Substitutions in a minibinder against a STAS/SEC14 domain protein

The starting design was a 79-residue minibinder, modelled against a STAS/SEC14 domain-containing protein from Hymenobacteraceae.

Target sequence: MQNKTLVVEPHITIGFNSLNHIIYVDWTGDQTKESVQDGCEKMLDLLKQYHCTKVLNDNTNVTSIWLEAAWWVAVDWFPRMYEAGCRLFAWVESPHQLGKLSIEETLKFEITGVIALTFQNKQLAEEWLLKYDPEMK

Starting binder sequence: LREYEARVEVDDESTDDPIRVRVTAPDGTSKLYGLIVFMRGDAETGRYVAVVRAPDDTVVVWMSEADFDAIVAAHLRLN

Folding the sequences together gives this model.
């Protein structure tokens, strides 16, 4: 495995694994509007650059999230991720109540194209993403 | 939102994104929805849930792993 670190910021670390073609995203701490949007735009740019279809988004260390993040992610960012080639988005949930995106808020908005699944831990999320990798057979 | 278990099948006439799915309720009633992508799975229970939307309706549908896998495979094949 060669997991190359591409971005290191106080609020987000982004890496790429060249063997399984997954972008790995690890968020840390309290996420404001500015930090969510900055991290998401960097993720989008790297997904385009590396032509990835799969993202493992790990919120395990997120302690709080901007109140309207679910709305913005659903209506603005995910459509752009789909257009950039994203198809599978594995979402590891934060254990912190304030660090969870509200699924109820997200349900108010149509999200198309990207299949996003939530998981309780990173290992399960990675296993799901690898299930659909032709090179694993 | 209404929430129930159902059979979920990719609509054979899906040609682009979003893919459409046919949801068949336990009473036999079926309806066509576009796939809304917050699907959640629990590997220990083998239960999968998705939110699906039609112009007049949004529902939370629990499905089998087999139905879920068919949706994912179709999505990757068509896109």
């Amino acid at each position: 495995m060669q997991n190359k670190t591409l971005v290191v910021e106080p609020h987000i670390t982004i890496g790429f694994n060249s063997l399984n073609h997954i972008i790995y995203v690890d968020w840390t701490g309290d996420q404001t509007k500015e930090s969510v949007q900055d991290g998401c735009e960097k993720m989008l740019d790297l997904l385009k650059q590396y032509h990835c279809t799969k993202v493992l988004n790990d919120n395990t260390n997120v302690t709080s999230i901007w109140l309207e993040a679910a709305w913005w992610v659903a209506v603005d960012w995910f459509p752009r991720m789909y257009e950039a080639g994203c198809r599978l988005f594995a979402w590891v949930e934060s254990p912190h109540q304030l660090g969870k995106l509200s699924i109820e808020e997200t349900l108010k908005f149509e999200i198309t194209g990207v299949i996003a699944l939530t998981f309780q831990n990173k290992q399960l999320a990675e296993e799901w993403l690898l299930k659909y990798d032709p090179e694993m057979k | 939102l209404r929430e129930y278990e159902a059979r979920v099948e990719v609509d054979d006439e899906s040609t682009d994104d979003p893919i459409r799915v046919r949801v068949t309720a336990p009473d036999g009633t079926s309806k066509l929805y576009g796939l809304i992508v917050f699907m959640r799975g629990d590997a220990e229970t083998g239960r999968y849930v998705a939110v699906v939307r039609a112009p007049d309706d949004t529902v939370v549908v629990w499905m089998s792993e087999a139905d879920f896998d068919a949706i994912v495979a179709a999505h990757l094949r068509l896109n």

The binder's fifth strand lay alongside a target strand, with Met39 making a backbone hydrogen bond to target Thr118 and Phe38 sitting among target Phe78, Trp91, Thr106, Ile111 and Ala116. The binder's helix laid Phe68, Val72 and Leu76 across a largely hydrophobic surface that included target Leu88, Ile115, Leu117, Trp128 and Tyr132, while its Glu65 and Asp69 formed salt bridges with target Lys131. All structures and binding effects described here were computed, and none was measured.

The Asn79→Arg design was predicted to keep about the affinity of the start. At the binder's C-terminus, asparagine had hydrogen-bonded to target Tyr82 and Arg87. Arginine gave these up and lay against target Lys137, a like charge, while binder Val72 picked up target Leu88. The terminal bonds apparently counted for little, and the start remained the baseline.

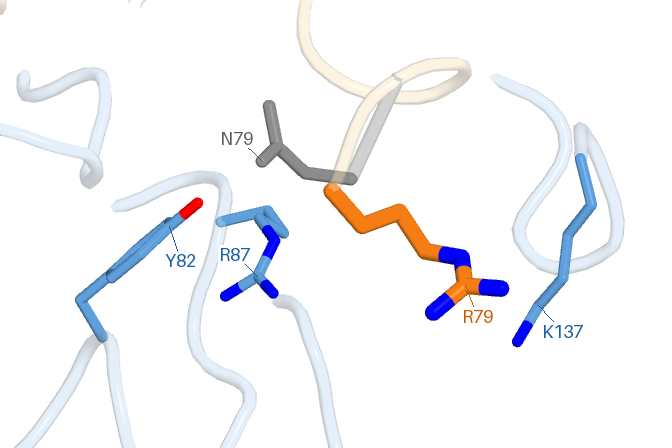
Asn79→Arg near target Tyr82, Arg87 and Lys137, with the old side chain in gray, the new one in orange and target residues in blue. Here and below, any dashes link polar atoms that lie close in one sampled model; the description keeps to bonds found in a majority of the models.

With Val37→Glu + Asp69→Glu, the predicted affinity fell, and the pair was dropped. Val37, in a binder loop, had grazed target Ile111 and Val114, and Asp69 had bonded to target Lys131 and Tyr132. The variant could not be placed reliably. A carboxylate beside hydrophobic residues or an overlong acid on the helix could each have been responsible.

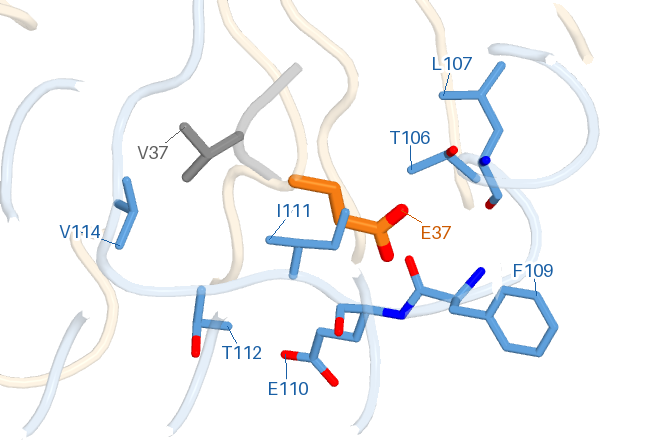
Val37→Glu, laid onto the earlier design's pose, near target Glu110, Ile111 and Val114.

Against the baseline, Asp17→Thr + Gly41→Tyr won on predicted affinity and became the new baseline. On the binder's fifth strand, glycine had offered the target almost nothing, whereas tyrosine packed against target Leu117 and Phe119. Binder loop residue 17 moved from target Tyr82 to Thr112 and Gly113, and binder Arg40 lost its salt bridge to target Glu93. A ring covering hydrophobic surface was a plausible source of the gain, though this design did not separate the substitutions.

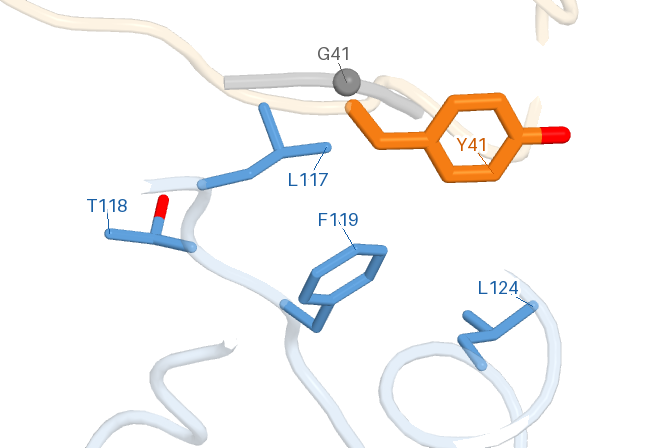
Gly41→Tyr beside target Leu117, Thr118, Phe119 and Leu124.

Of the baseline and the Tyr41→Asn design, the better predicted binder was the baseline. Asparagine only brushed target Leu117 and no longer reached Phe119, and new contacts from binder Phe38 and Arg40 did not compensate. This suggested that the tyrosine mattered in its own right, covering a patch that a small amide could not.

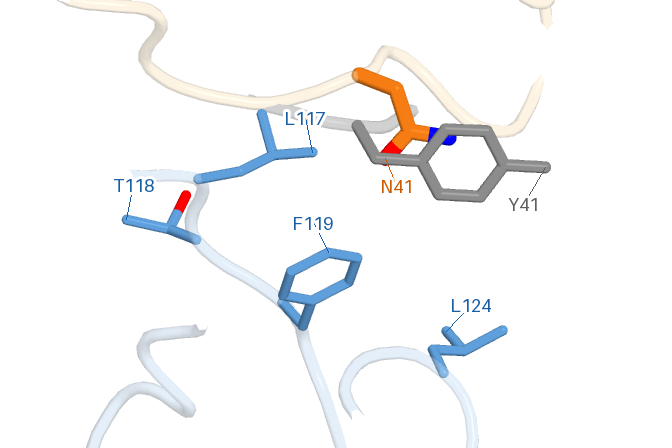
Tyr41→Asn with target Leu117, Thr118, Phe119 and Leu124.

The Arg40→Tyr + His75→Ile design was predicted to lose a great deal of affinity. Arg40, on the binder strand, had been only lightly in touch with target Leu117 and Thr118, but His75, on the helix, had rested against target Ile115 and hydrogen-bonded to the Gly113 backbone. An isoleucine side chain cannot make that bond, but without a trustworthy model of the complex the loss could not be assigned to either substitution.

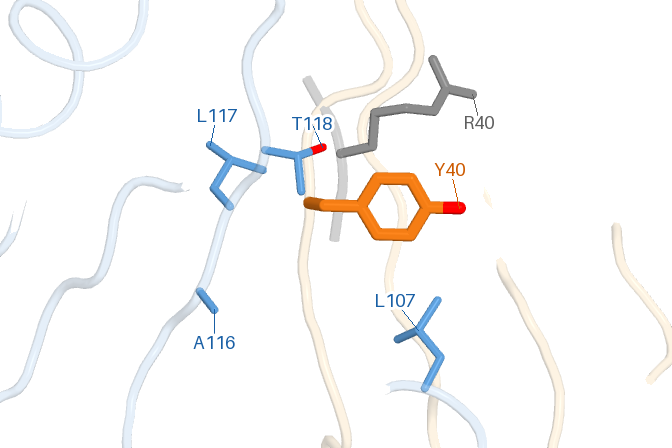
Arg40→Tyr near target Leu107, Ala116, Leu117 and Thr118.

With Asp69→Tyr, the binder's computed affinity dropped, so aspartate stayed. The new ring lay against target Tyr132, but the hydrogen bond to that residue and the salt bridge to target Lys131 were gone. At this point on the helix, packing seemed a poor exchange for polar interactions.

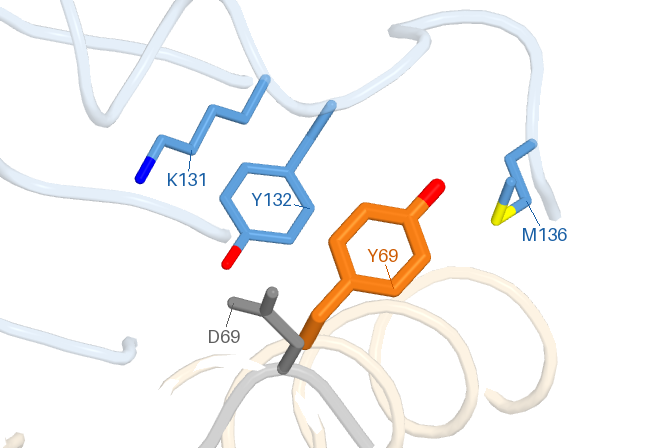
Asp69→Tyr facing target Lys131, Tyr132 and Met136.

Against the baseline, Phe38→Gly lost heavily on predicted affinity. In the baseline model this strand residue had steady contact only with target Thr118, which hardly explained so large an effect, and the variant had no dependable placement. Removing the ring may have cost hydrophobic burial, and glycine may also have loosened the strand.

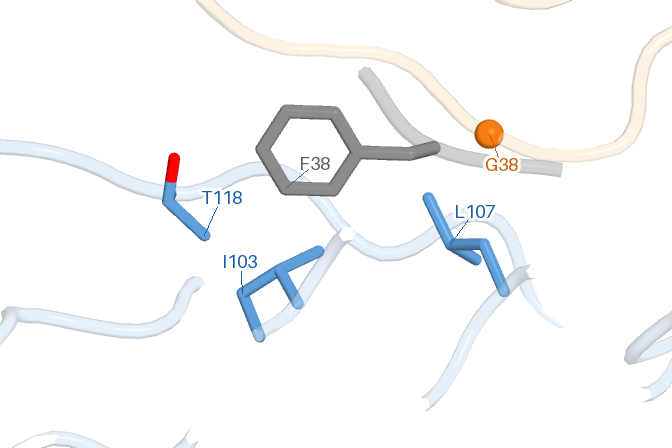
Phe38→Gly near target Ile103, Leu107 and Thr118.

Between the baseline and Leu35→Tyr + Asp69→Leu, the baseline was by far the better predicted binder. Leu35, on the binder's fourth strand, had made no lasting contact with the target, and leucine at 69 could not reproduce aspartate's bonds to target Lys131 and Tyr132. The binding mode was uncertain, leaving open whether the tyrosine added to the damage.

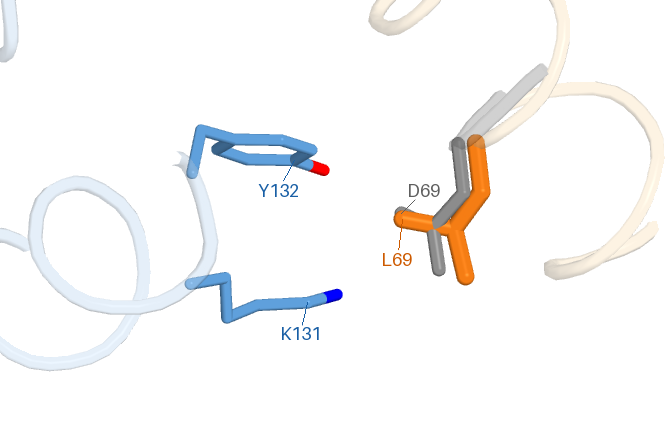
Asp69→Leu, laid onto the earlier design's pose, beside target Lys131 and Tyr132.

The Phe38→Val + Asp69→Leu design was expected to bind far more weakly than the baseline. It shrank the strand side chain that had met target Thr118 and removed the helix carboxylate that had engaged target Lys131 and Tyr132. No convincing complex emerged, and since both positions had already proved sensitive, either could have contributed.

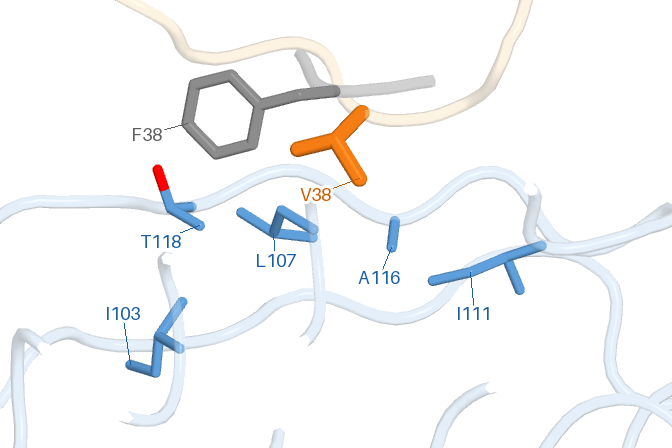
Phe38→Val near target Leu107, Ile111, Ala116 and Thr118.

With Asp69→Met + Val72→Ile, the modelled affinity fell, and the baseline stood. On the binder helix, isoleucine met the same target residues as valine, Ile115 and Tyr132. Methionine still reached target Lys131 and Tyr132, but without the salt bridge or hydrogen bond. That loss was the likelier cause, in line with Asp69→Tyr, although the isoleucine was never tried alone.

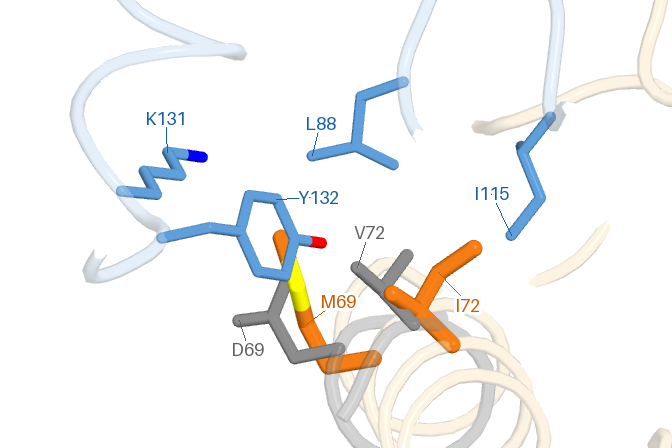
Asp69→Met + Val72→Ile with target Leu88, Ile115, Lys131 and Tyr132.

Against the baseline, Val37→His + Ala73→Arg won by a wide margin in predicted affinity, and both were carried forward. Where valine had only skimmed target Ile111, histidine packed against Leu107 and Ile111 and hydrogen-bonded to the Phe109 backbone. On the helix, arginine reached target Tyr132 and the Lys131 backbone, where alanine had made no consistent contact. Binder Ile36, Phe38 and Met39 also gained contacts. Either new side chain could have helped by engaging exposed target backbone. Binder Asp69 lost its salt bridge to target Lys131, so that pairing appeared dispensable here.

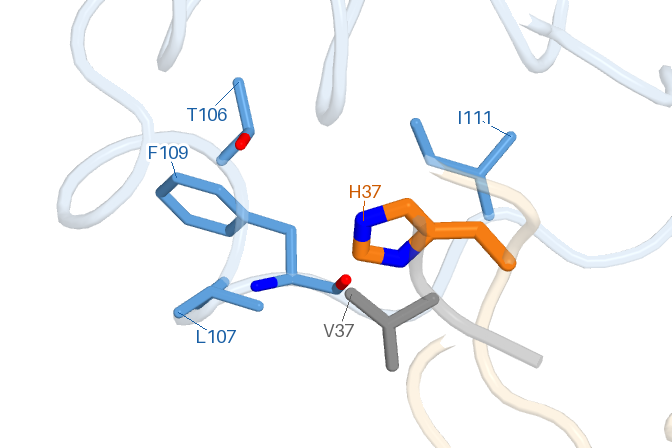
Val37→His beside target Thr106, Leu107, Phe109 and Ile111.

Of the new baseline and the Leu76→Gln design, the predictions favored the baseline. Leucine, late in the binder helix, had lain against target Arg87, Tyr132 and Pro134. Glutamine kept Tyr132 but otherwise met only target Met136, and hydrogen bonds from binder Arg73 and Asn79 disappeared. A nonpolar side chain probably seated this end of the helix better.

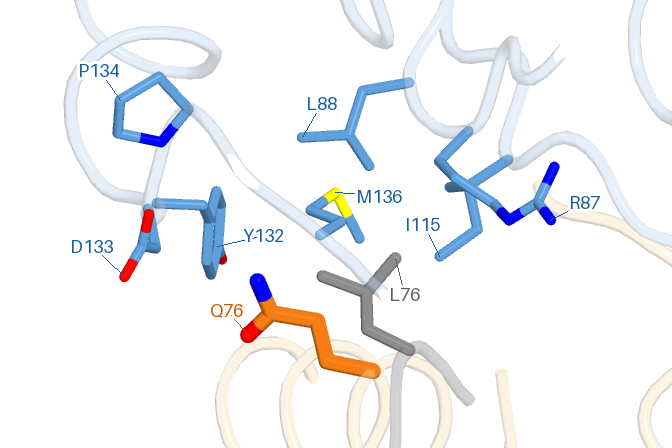
Leu76→Gln among target Arg87, Tyr132, Pro134 and Met136.

The Pro18→Leu design was predicted to hold roughly the baseline's affinity, and it was not adopted. Proline in this binder loop had only a glancing contact with target Thr112, and leucine found no regular partner. Binder Thr17 and His37 gained some packing while Arg73 and Asn79 lost hydrogen bonds, changes that were presumably minor or offsetting.

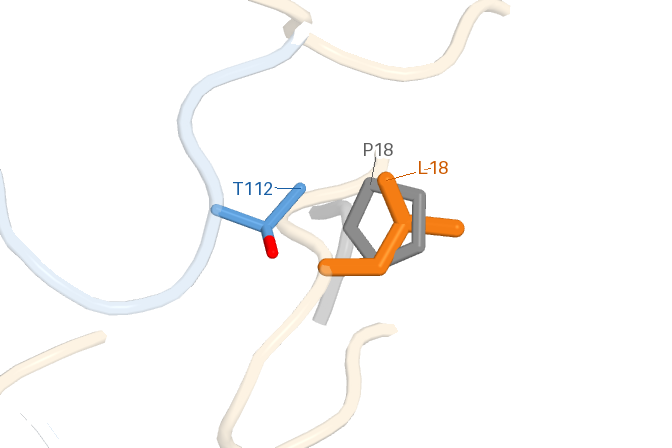
Pro18→Leu near target Thr112.

With Tyr41→Arg, the predicted affinity went down. In the baseline, tyrosine covered target Phe119 and Leu124, and its backbone paired with target Thr118. Arginine made only marginal contact with target Leu117 and Thr118, and binder Arg40 and Phe68 lost packing too. Taken with the asparagine result, this implied that the patch needed a broad nonpolar face, which length alone did not supply.

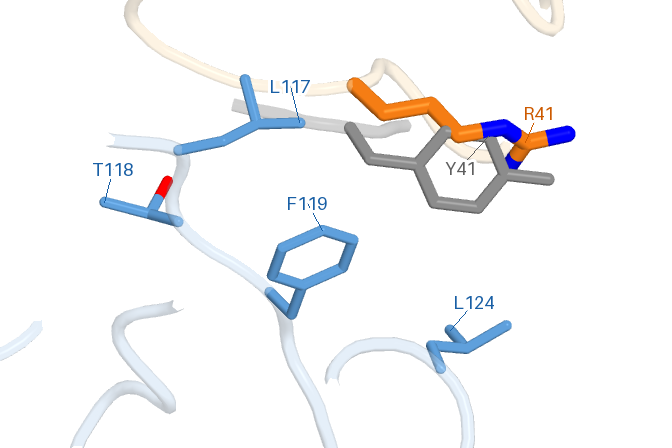
Tyr41→Arg beside target Leu117, Thr118, Phe119 and Leu124.

Against the baseline, Ile36→Asn came out far ahead on predicted affinity and took its place. Isoleucine in this binder loop had simply leaned on target Glu110. Asparagine kept that contact and hydrogen-bonded to the backbone of target Phe109 and Ile111. Next door, binder His37 gained bonds to the backbone of target Ile111 and Gly113, although binder residues 38 to 40 gave up some contacts. The small amide seemed to fasten the two loops together by satisfying backbone groups that a hydrocarbon could not.

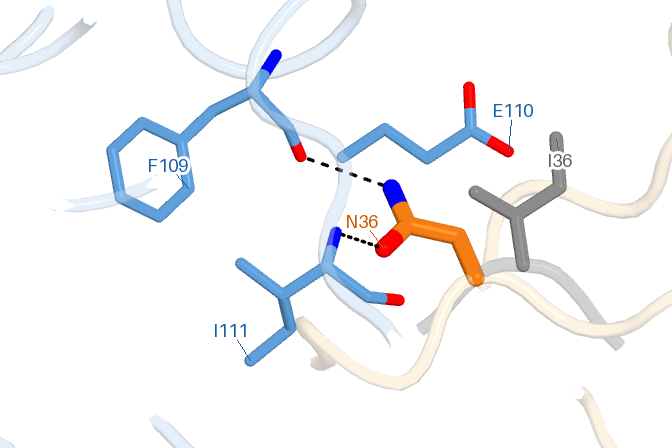
Ile36→Asn with target Phe109, Glu110 and Ile111.

Of the baseline and Phe38→Ile + Leu76→Val, neither was clearly the better predicted binder, so the baseline was retained. Isoleucine occupied much the same site as the ring, among target Trp91, Thr106, Ile111 and Thr118, trading Phe109 for Ala116. Valine kept target Arg87 and Pro134 but lost Leu88 and Tyr132, while binder Arg77 and Leu78 engaged target Glu135 and Pro134, respectively. Smaller hydrophobic residues were thus tolerated as a pair, perhaps helped by those added contacts.

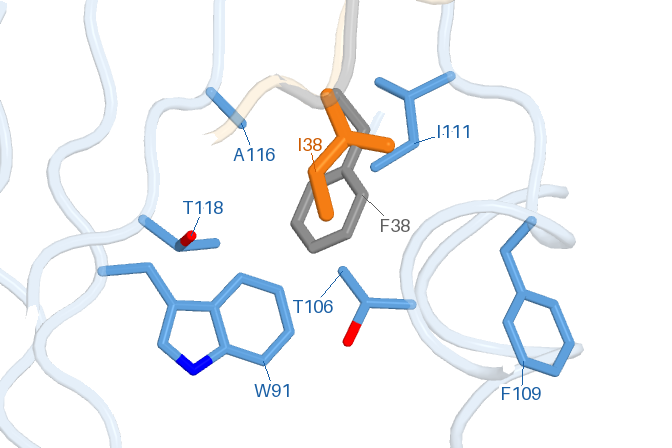
Phe38→Ile among target Trp91, Thr106, Phe109, Ile111, Ala116 and Thr118.

The His37→Trp + Val60→Trp design was predicted to lose affinity sharply. Tryptophan at binder position 37 kept the backbone pairing with target Ala116 and packed against Ile111 and Ile115, but histidine's hydrogen bonds to target Ile111 and Gly113 were lost. On the binder's seventh strand, Trp60 made fuller contact with target Leu107 than valine had. The added bulk may have disturbed the close fit between the loops, though neither substitution was isolated.

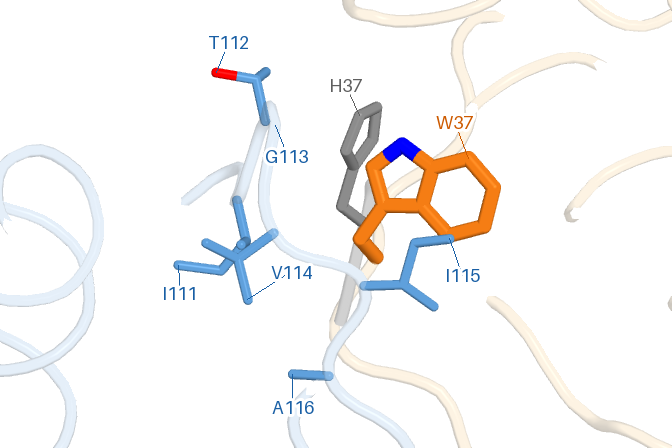
His37→Trp along the target stretch from Ile111 to Ala116.

The best design overall carried Asp17→Thr + Ile36→Asn + Val37→His + Gly41→Tyr + Ala73→Arg. It was predicted to bind far better than the start, with a confidently modelled interface.

Final binder sequence: LREYEARVEVDDESTDTPIRVRVTAPDGTSKLYGLNHFMRYDAETGRYVAVVRAPDDTVVVWMSEADFDAIVRAHLRLN

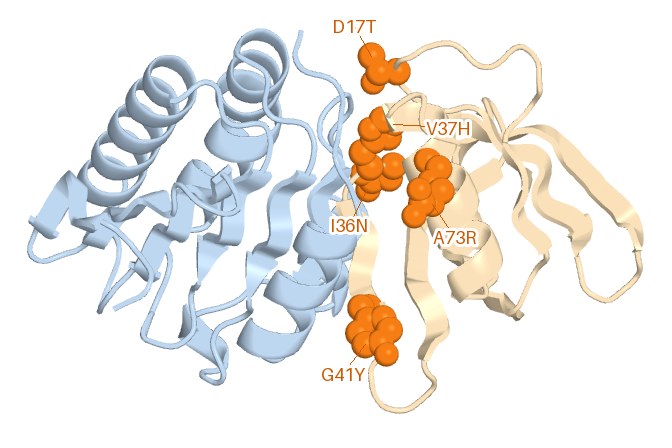
The whole final complex, with the target in pale blue, the binder in pale orange and the side chains that differ from the start as orange spheres.

The predictions favored a binder that followed the target's backbone from Phe109 to Thr118 and covered the hydrophobic surface beside it. In the binder loop, that meant compact hydrogen-bonding side chains: Asn36, whose benefit was seen alone, and His37, which arrived together with Arg73. On the strand, Met39 and Tyr41 paired with the target backbone, position 38 called for a substantial hydrophobic residue facing target Trp91 and Ile111, and position 41 did best with an aromatic ring over target Leu117, Phe119 and Leu124.

On the binder helix, the favored arrangement had nonpolar residues at 68, 72 and 76, with Asp69 hydrogen-bonded to target Tyr132 and His75 to the target Gly113 backbone. Binder positions 18 and 79 were indifferent to the substitutions tried. The predictions argued against glycine at binder position 38, asparagine or arginine at 41, glutamine at 76, and the pairs His37→Trp + Val60→Trp and Arg40→Tyr + His75→Ile, and every design that replaced Asp69 was expected to bind more weakly.